Nanobody design against a bacterial DUF2750 domain-containing protein

The nanobody (VHH) covered a surface of the target, a bacterial DUF2750 domain-containing protein, where a helical stretch lay beside strands and loops. This surface mixed aromatic and aliphatic side chains with charged ones of both signs. All structures and binding outcomes described here were computed predictions, with no laboratory measurement of affinity to back them.

Target sequence: MGISSAHATAFYSEVAASKVIWTIRDAAGFPAPKSTSSGRAIPFWSSESRATLVVKNVSAYFGFKIVAISLDEFFARWIPGLENDGLLAGLNWSGERATGYDVLPGDLSRNLEAACHR

Starting nanobody: QVQLVESGGGLVQPGGSLRLSCAASGFTFPNFVMTWVRQAPGKGPEWIADIYPDGVIYRDDSTKGRFTISRDNAKNTLYLQMTSLKPEDTALYYCTADYSGRPFGLRDFAYRGPGTQVTVSS

Predicted complex (target, then binder):
Amino acid sequence: MGISSAHATAFYSEVAASKVIWTIRDAAGFPAPKSTSSGRAIPFWSSESRATLVVKNVSAYFGFKIVAISLDEFFARWIPGLENDGLLAGLNWSGERATGYDVLPGDLSRNLEAACHR
Amino acid sequence: QVQLVESGGGLVQPGGSLRLSCAASGFTFPNFVMTWVRQAPGKGPEWIADIYPDGVIYRDDSTKGRFTISRDNAKNTLYLQMTSLKPEDTALYYCTADYSGRPFGLRDFAYRGPGTQVTVSS
Repeated sequence: MGISSAHATAFYSEVAASKVIWTIRDAAGFPAPKSTSSGRAIPFWSSESRATLVVKNVSAYFGFKIVAISLDEFFARWIPGLENDGLLAGLNWSGERATGYDVLPGDLSRNLEAACHR
Repeated sequence: QVQLVESGGGLVQPGGSLRLSCAASGFTFPNFVMTWVRQAPGKGPEWIADIYPDGVIYRDDSTKGRFTISRDNAKNTLYLQMTSLKPEDTALYYCTADYSGRPFGLRDFAYRGPGTQVTVSS
């Protein structure tokens, strides 16, 4: 299992426990950079500390603010929004360029629901 | 056609309060996500808070507890109540408007006002 895959696996268990998802934005909005797999993805983190590492250490995200999203809001608002805009969700992006595993919002929704019912 | 006009800025002493207004016209205000942004001299723009049509708020933790975003859909007006103002709050404050069909600000489609200056100085 690669490091991005391990971070993606941790996303589901950590969110199921905390019921909070973290993302980042600046004055222009939430970033949706090109994904290494296809399309564009908005990044999400399963902990504040994971997001903090990115905004403090990755120059592309210097000055970005951290936003907490409750799991209920994530299902009700963010999943439909990502689907409507044809966007992927990045899970626990890390490293010097803040990259990682990107998933379809429908798959993310199913996996989160499964993790929450374990 | 679309207009956003901010007001309520001015010179205020540290510890003071101001209420900023953003008057909107030319679009169906209740259907839009409204946002406050500020830009201090020599710095990039800084997001403060969003308020959605249904009243959901996302906000920057650094001003949480001092700044409160609200809206009055009957008056097509967005507000920012600022308290405990500090010299570092000195900036141009402006509002943006974006259609509520998405959870995030539009990079190319958001409407923006010209801003109102807030200066916090003794």

Numbering is sequential along each chain and follows no antibody scheme. In the starting model, the binder's framework lay against target Arg25, Ala27, Lys65 and Val67, while CDR2 and CDR3 converged on the helical region around target Arg77 and Trp78. In each round, a script made a mutation in the working design, meaning the best design up to that point, and the variant was compared with it.

1. V56E, in CDR2, was predicted to impair binding. Binder Val56 had rested against target Arg77, and with glutamate there the complex could not be modelled with confidence. An acid beside an arginine might seem a natural pairing, but arginine also has a hydrocarbon stem, which valine may have suited better. Val56 was kept.

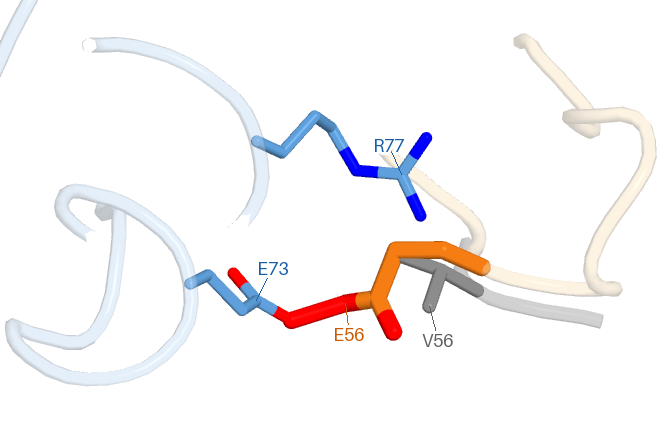
Close-up of V56E with target Glu73 and Arg77, showing the old side chain in gray, the new one in orange and target residues in blue. Here and below, any dashes link polar atoms that lie close in one sampled model; the text follows the consensus of the predictions, so the two can differ.

2. Predicted affinity decreased with V56S, at the same position. No reliable binding arrangement emerged to show whether serine retained the contact with target Arg77. Since a small neutral side chain and a longer charged one both did worse, the likely common cause was the loss of valine's branched, nonpolar surface.

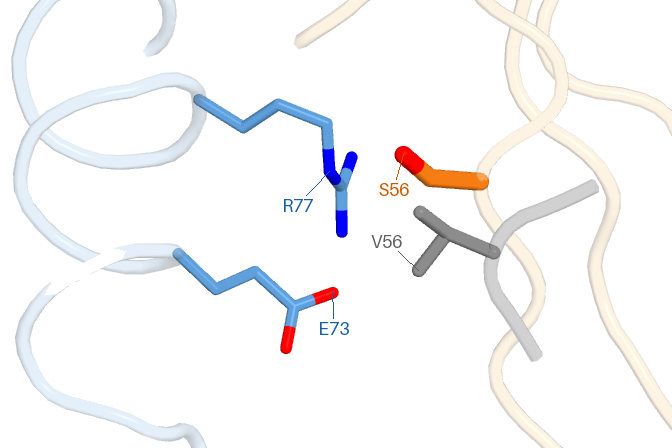
V56S beside target Glu73 and Arg77.

3. The CDR1 mutation T35E was predicted to be damaging. Binder Thr35 had only grazed target Arg25, and the variant's placement on the target was uncertain. That arginine already formed a salt bridge with binder Asp50, so another acid may have added crowding and repulsion without finding a free partner. Threonine stayed.

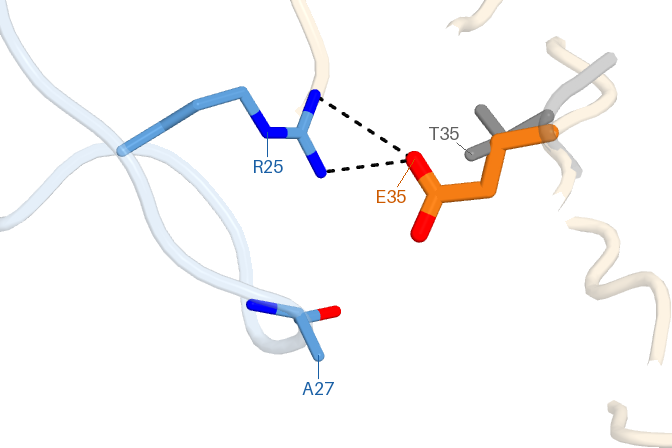
T35E with target Arg25 and Ala27.

4. Y58N, in CDR2, lowered predicted affinity. Binder Tyr58 had lain against target Val67, Glu73 and Trp78 and formed a hydrogen bond with Trp78, spanning strand and helix. The asparagine variant gave no dependable model of the complex. Asparagine can form hydrogen bonds too, but it probably lacked the reach and broad ring face needed here.

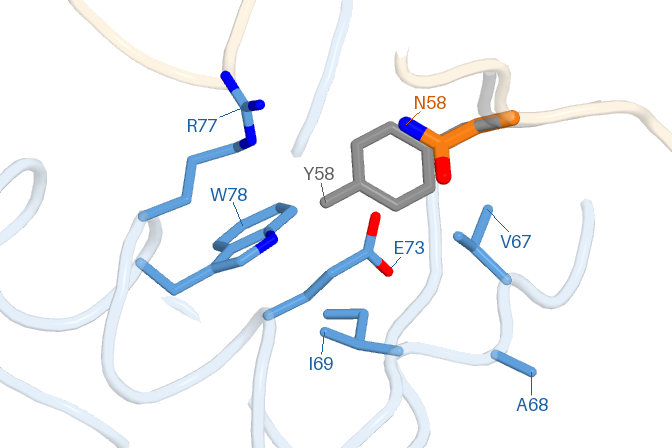
Y58N, with the variant overlaid on the earlier design's pose, among target Val67, Glu73, Arg77 and Trp78.

5. Y58A was predicted to impair binding as well. Alanine removed both the ring and the hydroxyl with which tyrosine had engaged the patch around target Trp78, and the binder's position became unclear. This suggested that a small nonpolar group could not fill the space tyrosine had occupied.

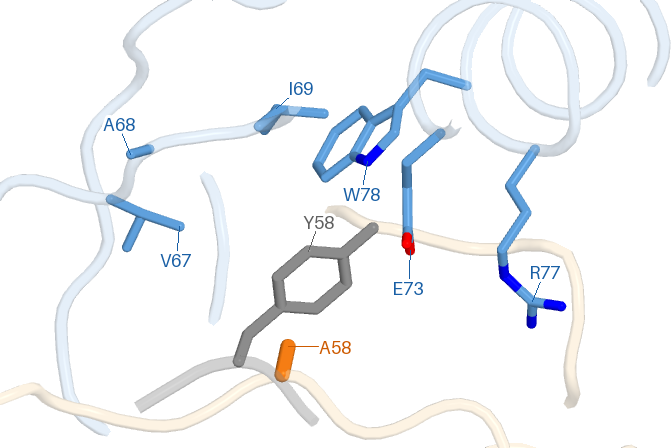
Y58A and the target patch that includes Val67, Ile69, Glu73 and Trp78.

6. With Y58E, predicted affinity again decreased. The mutation put a negative charge where tyrosine had touched target Glu73, and no trustworthy arrangement of the partners resulted. Repulsion may have contributed, but loss of the aromatic side chain was the simpler explanation for asparagine, alanine and glutamate alike. The working design retained Tyr58.

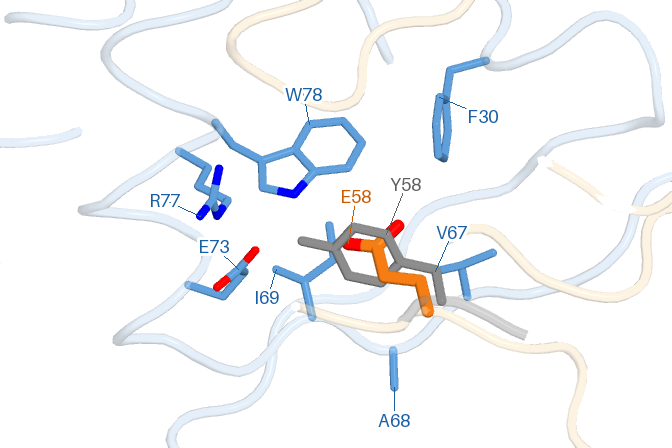
Y58E surrounded by target residues including Phe30, Val67, Glu73, Arg77 and Trp78.

7. In CDR3, F104K was predicted to be damaging. Binder Phe104 had nestled among target Phe30, Ile42, Trp78 and Leu87, whereas the lysine variant could not be placed with any certainty. Burying a charge among such hydrophobic residues is costly, and a flexible chain probably filled the site less well than a flat ring. The starting sequence remained the working design.

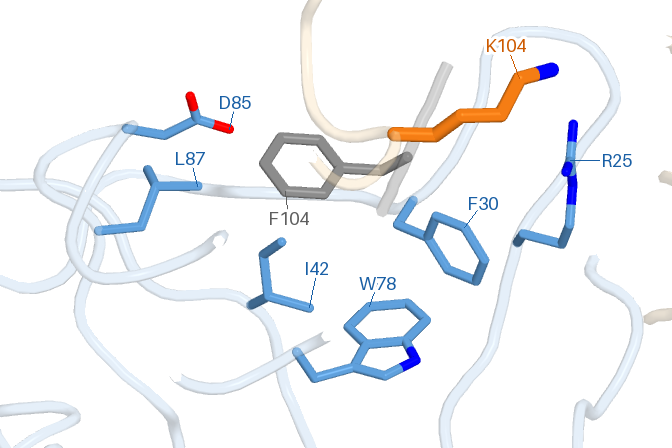
F104K with target Arg25, Phe30, Ile42, Trp78, Asp85 and Leu87.

8. L106P, also in CDR3, was predicted to improve binding. Binder Leu106 had made only glancing contact with target Ala28, while proline settled against Ala32 in a target loop. Elsewhere, binder Phe104 lost its contact with target Leu87. Proline restricts the backbone, so it may have steadied CDR3 as well as supplying a compact nonpolar contact, enough to outweigh that loss. L106P was carried forward.

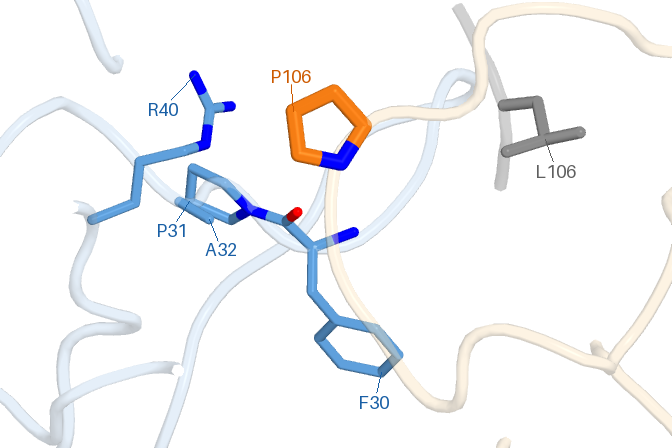
L106P, with the old binder overlaid on the new pose, near target Phe30, Pro31, Ala32 and Arg40.

9. The CDR3 mutation P103Q brought a large increase in predicted affinity. In the working design, binder Pro103 had sat against target Gly81. Glutamine kept that contact, reached target Asn84 and made a backbone hydrogen bond to target Asp85. Its neighbours gained backbone hydrogen bonds too: binder Gly101 to target Asn84, and binder Phe104 and Gly105 to target Asp85. Proline has no backbone NH to donate, so replacing it plausibly both supplied a donor and let the loop turn its amides toward the aspartate. The gain may therefore have owed as much to removing proline as to adding glutamine. P103Q joined L106P in the working design.

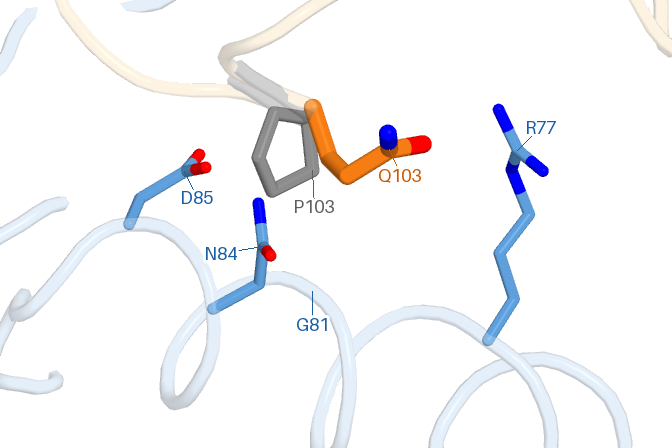
P103Q alongside target Arg77, Gly81, Asn84 and Asp85.

10. S100T, in CDR3, was predicted to impair binding. Neither serine nor threonine held a lasting contact with the target, so the contacts did not explain the result. Threonine's extra methyl group may have disturbed the shape of the loop. Ser100 was retained.

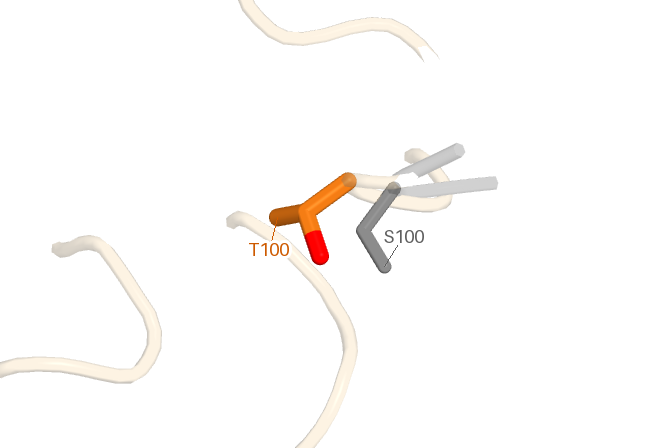
S100T, with no target residue close enough to be drawn.

11. Predicted affinity fell with F32Y, in CDR1. Neither ring engaged the target steadily. In the variant, binder Asp61 came close to target Glu48, an unfavorable pairing of negative charges also seen in the starting model. That may have contributed, although its link to the added hydroxyl was unclear. The mutation was dropped.

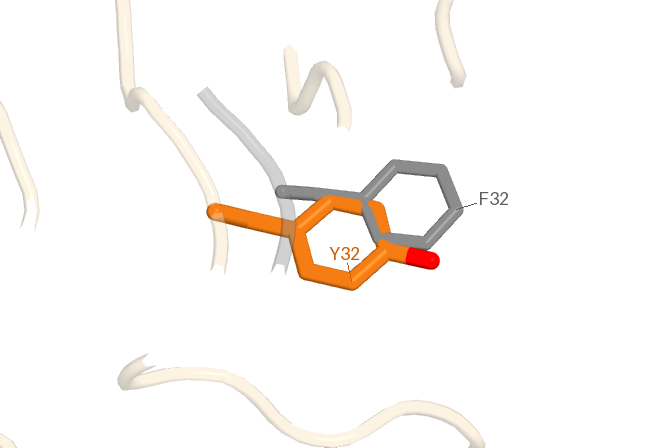
F32Y, with no target residue within drawing range.

12. Y52L, in CDR2, was predicted to be strongly damaging. In the working design, binder Tyr52 only brushed target Phe30 and Arg77, and leucine made no persistent contact at all. The losses spread further: binder Tyr58 lost a hydrogen bond to target Arg77, binder Gly101 its backbone hydrogen bond to target Asn84, and binder Gln103 its contact with target Gly81. Tyrosine thus appeared to brace both CDR2 and CDR3 in their binding positions, despite its own light contact.

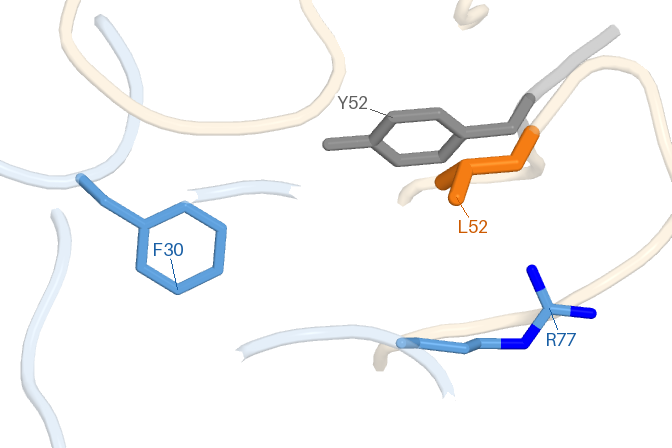
Y52L with target Phe30 and Arg77.

13. Y52D decreased predicted affinity sharply. Where tyrosine had lightly touched target Phe30 and Arg77, aspartate left the complex without a convincing model. As at binder position 56, an acid near Arg77 brought no benefit. With both a nonpolar and an acidic replacement faring much worse, the size and shape of tyrosine seemed to be what mattered, and Tyr52 stayed.

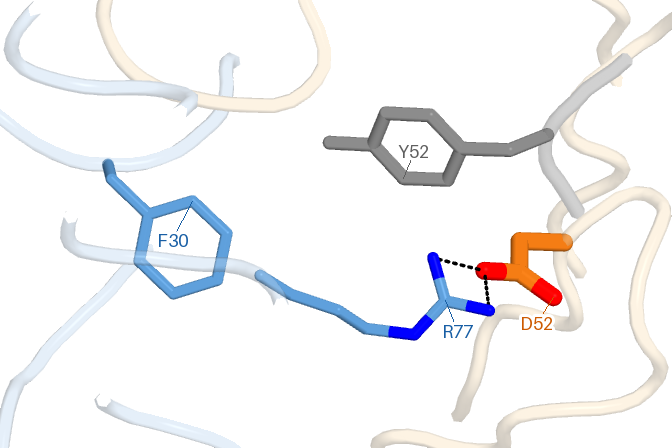
Y52D next to target Phe30 and Arg77.

14. G101D, in CDR3, was predicted to impair binding. Binder Gly101 had formed a backbone hydrogen bond with target Asn84, whereas aspartate lacked this bond and just skimmed target Asp85. Glycine can adopt backbone angles that other residues find difficult, so adding a side chain may have distorted the turn, with the neighbouring negative charges a possible further cost. Glycine was kept.

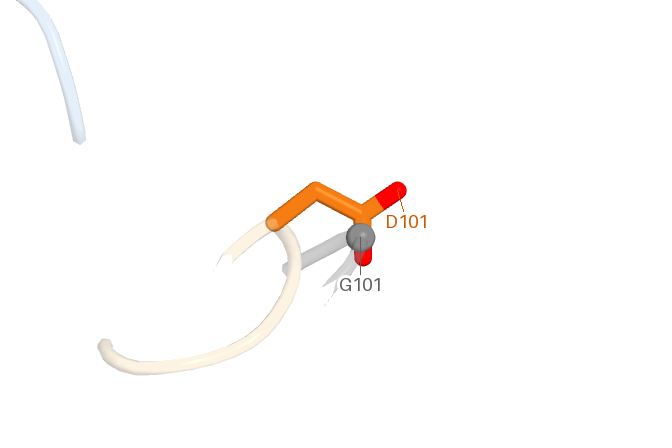
G101D, shown without target residues because none was near enough.

15. The CDR1 mutation V33I was predicted to be advantageous. Neither valine nor isoleucine kept up a contact with the target, leaving the gain unexplained by the interface contacts. One possibility was that the slightly larger side chain improved packing within the nanobody and supported its loops. V33I entered the working design.

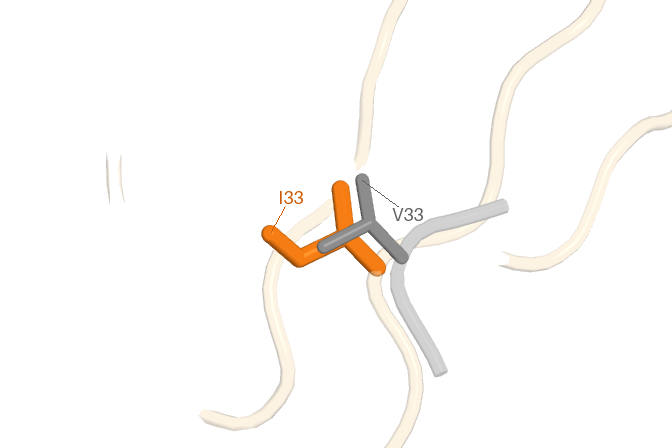
V33I, with no target residue near enough to appear.

16. G101K, in CDR3, was predicted to impair binding severely. The backbone hydrogen bond from binder Gly101 to target Asn84 disappeared, and lysine found no stable partner. Binder Trp47 and Phe109 gained contacts with target Ala27, and binder Asp61 approached the like-charged target Glu48, which suggested that the binder had shifted. Side chains of either charge had now cost the same hydrogen bond, pointing to a need for glycine's small size or backbone freedom. The mutation was not kept.

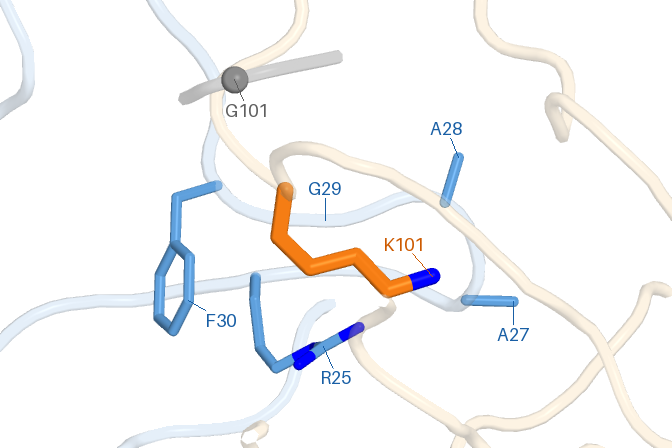
G101K, with the old binder overlaid on the new pose, near target Arg25, Ala27, Ala28, Gly29 and Phe30.

The best design overall was V33I+P103Q+L106P. Its predicted binding was far better than that of the starting nanobody, and its interface was modelled with confidence.

Final sequence: QVQLVESGGGLVQPGGSLRLSCAASGFTFPNFIMTWVRQAPGKGPEWIADIYPDGVIYRDDSTKGRFTISRDNAKNTLYLQMTSLKPEDTALYYCTADYSGRQFGPRDFAYRGPGTQVTVSS

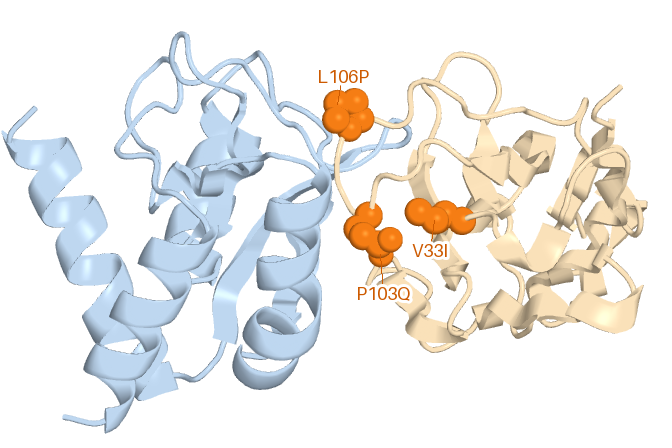
The whole final complex, with the target in pale blue, the binder in pale orange and the side chains that differ from the start as orange spheres.

For this target, the predictions favored a CDR3 whose backbone could form hydrogen bonds with target Asn84 and Asp85. That meant glycine at binder position 101 and glutamine in place of proline at 103, whereas proline was preferred to leucine at 106, against target Ala32. Between them, binder Phe104 supplied a hydrophobic ring, which in the final model lay against target Phe30, Arg77, Trp78 and Gly81. In CDR2, the preferred side chains were tyrosine at 58 for packing and hydrogen bonds around target Glu73, Arg77 and Trp78, nonpolar valine at 56, and tyrosine at 52, apparently as a support. Away from direct contact, isoleucine was favored over valine at binder position 33.

The rest of the modelled interface was never varied. It included salt bridges from binder Asp50 to target Arg25, binder Asp54 to target Arg77, and binder Glu46 and Asp60 to target Lys65, along with packing by the binder's framework residues Val37, Pro45 and Trp47. Despite those charged pairs, the predictions argued against new acids at binder positions 35, 52, 56, 58 and 101, and against lysine at 101 or 104. They also disfavored smaller replacements for binder Tyr52, Val56 and Tyr58, and even the conservative mutations S100T and F32Y outside the contact surface.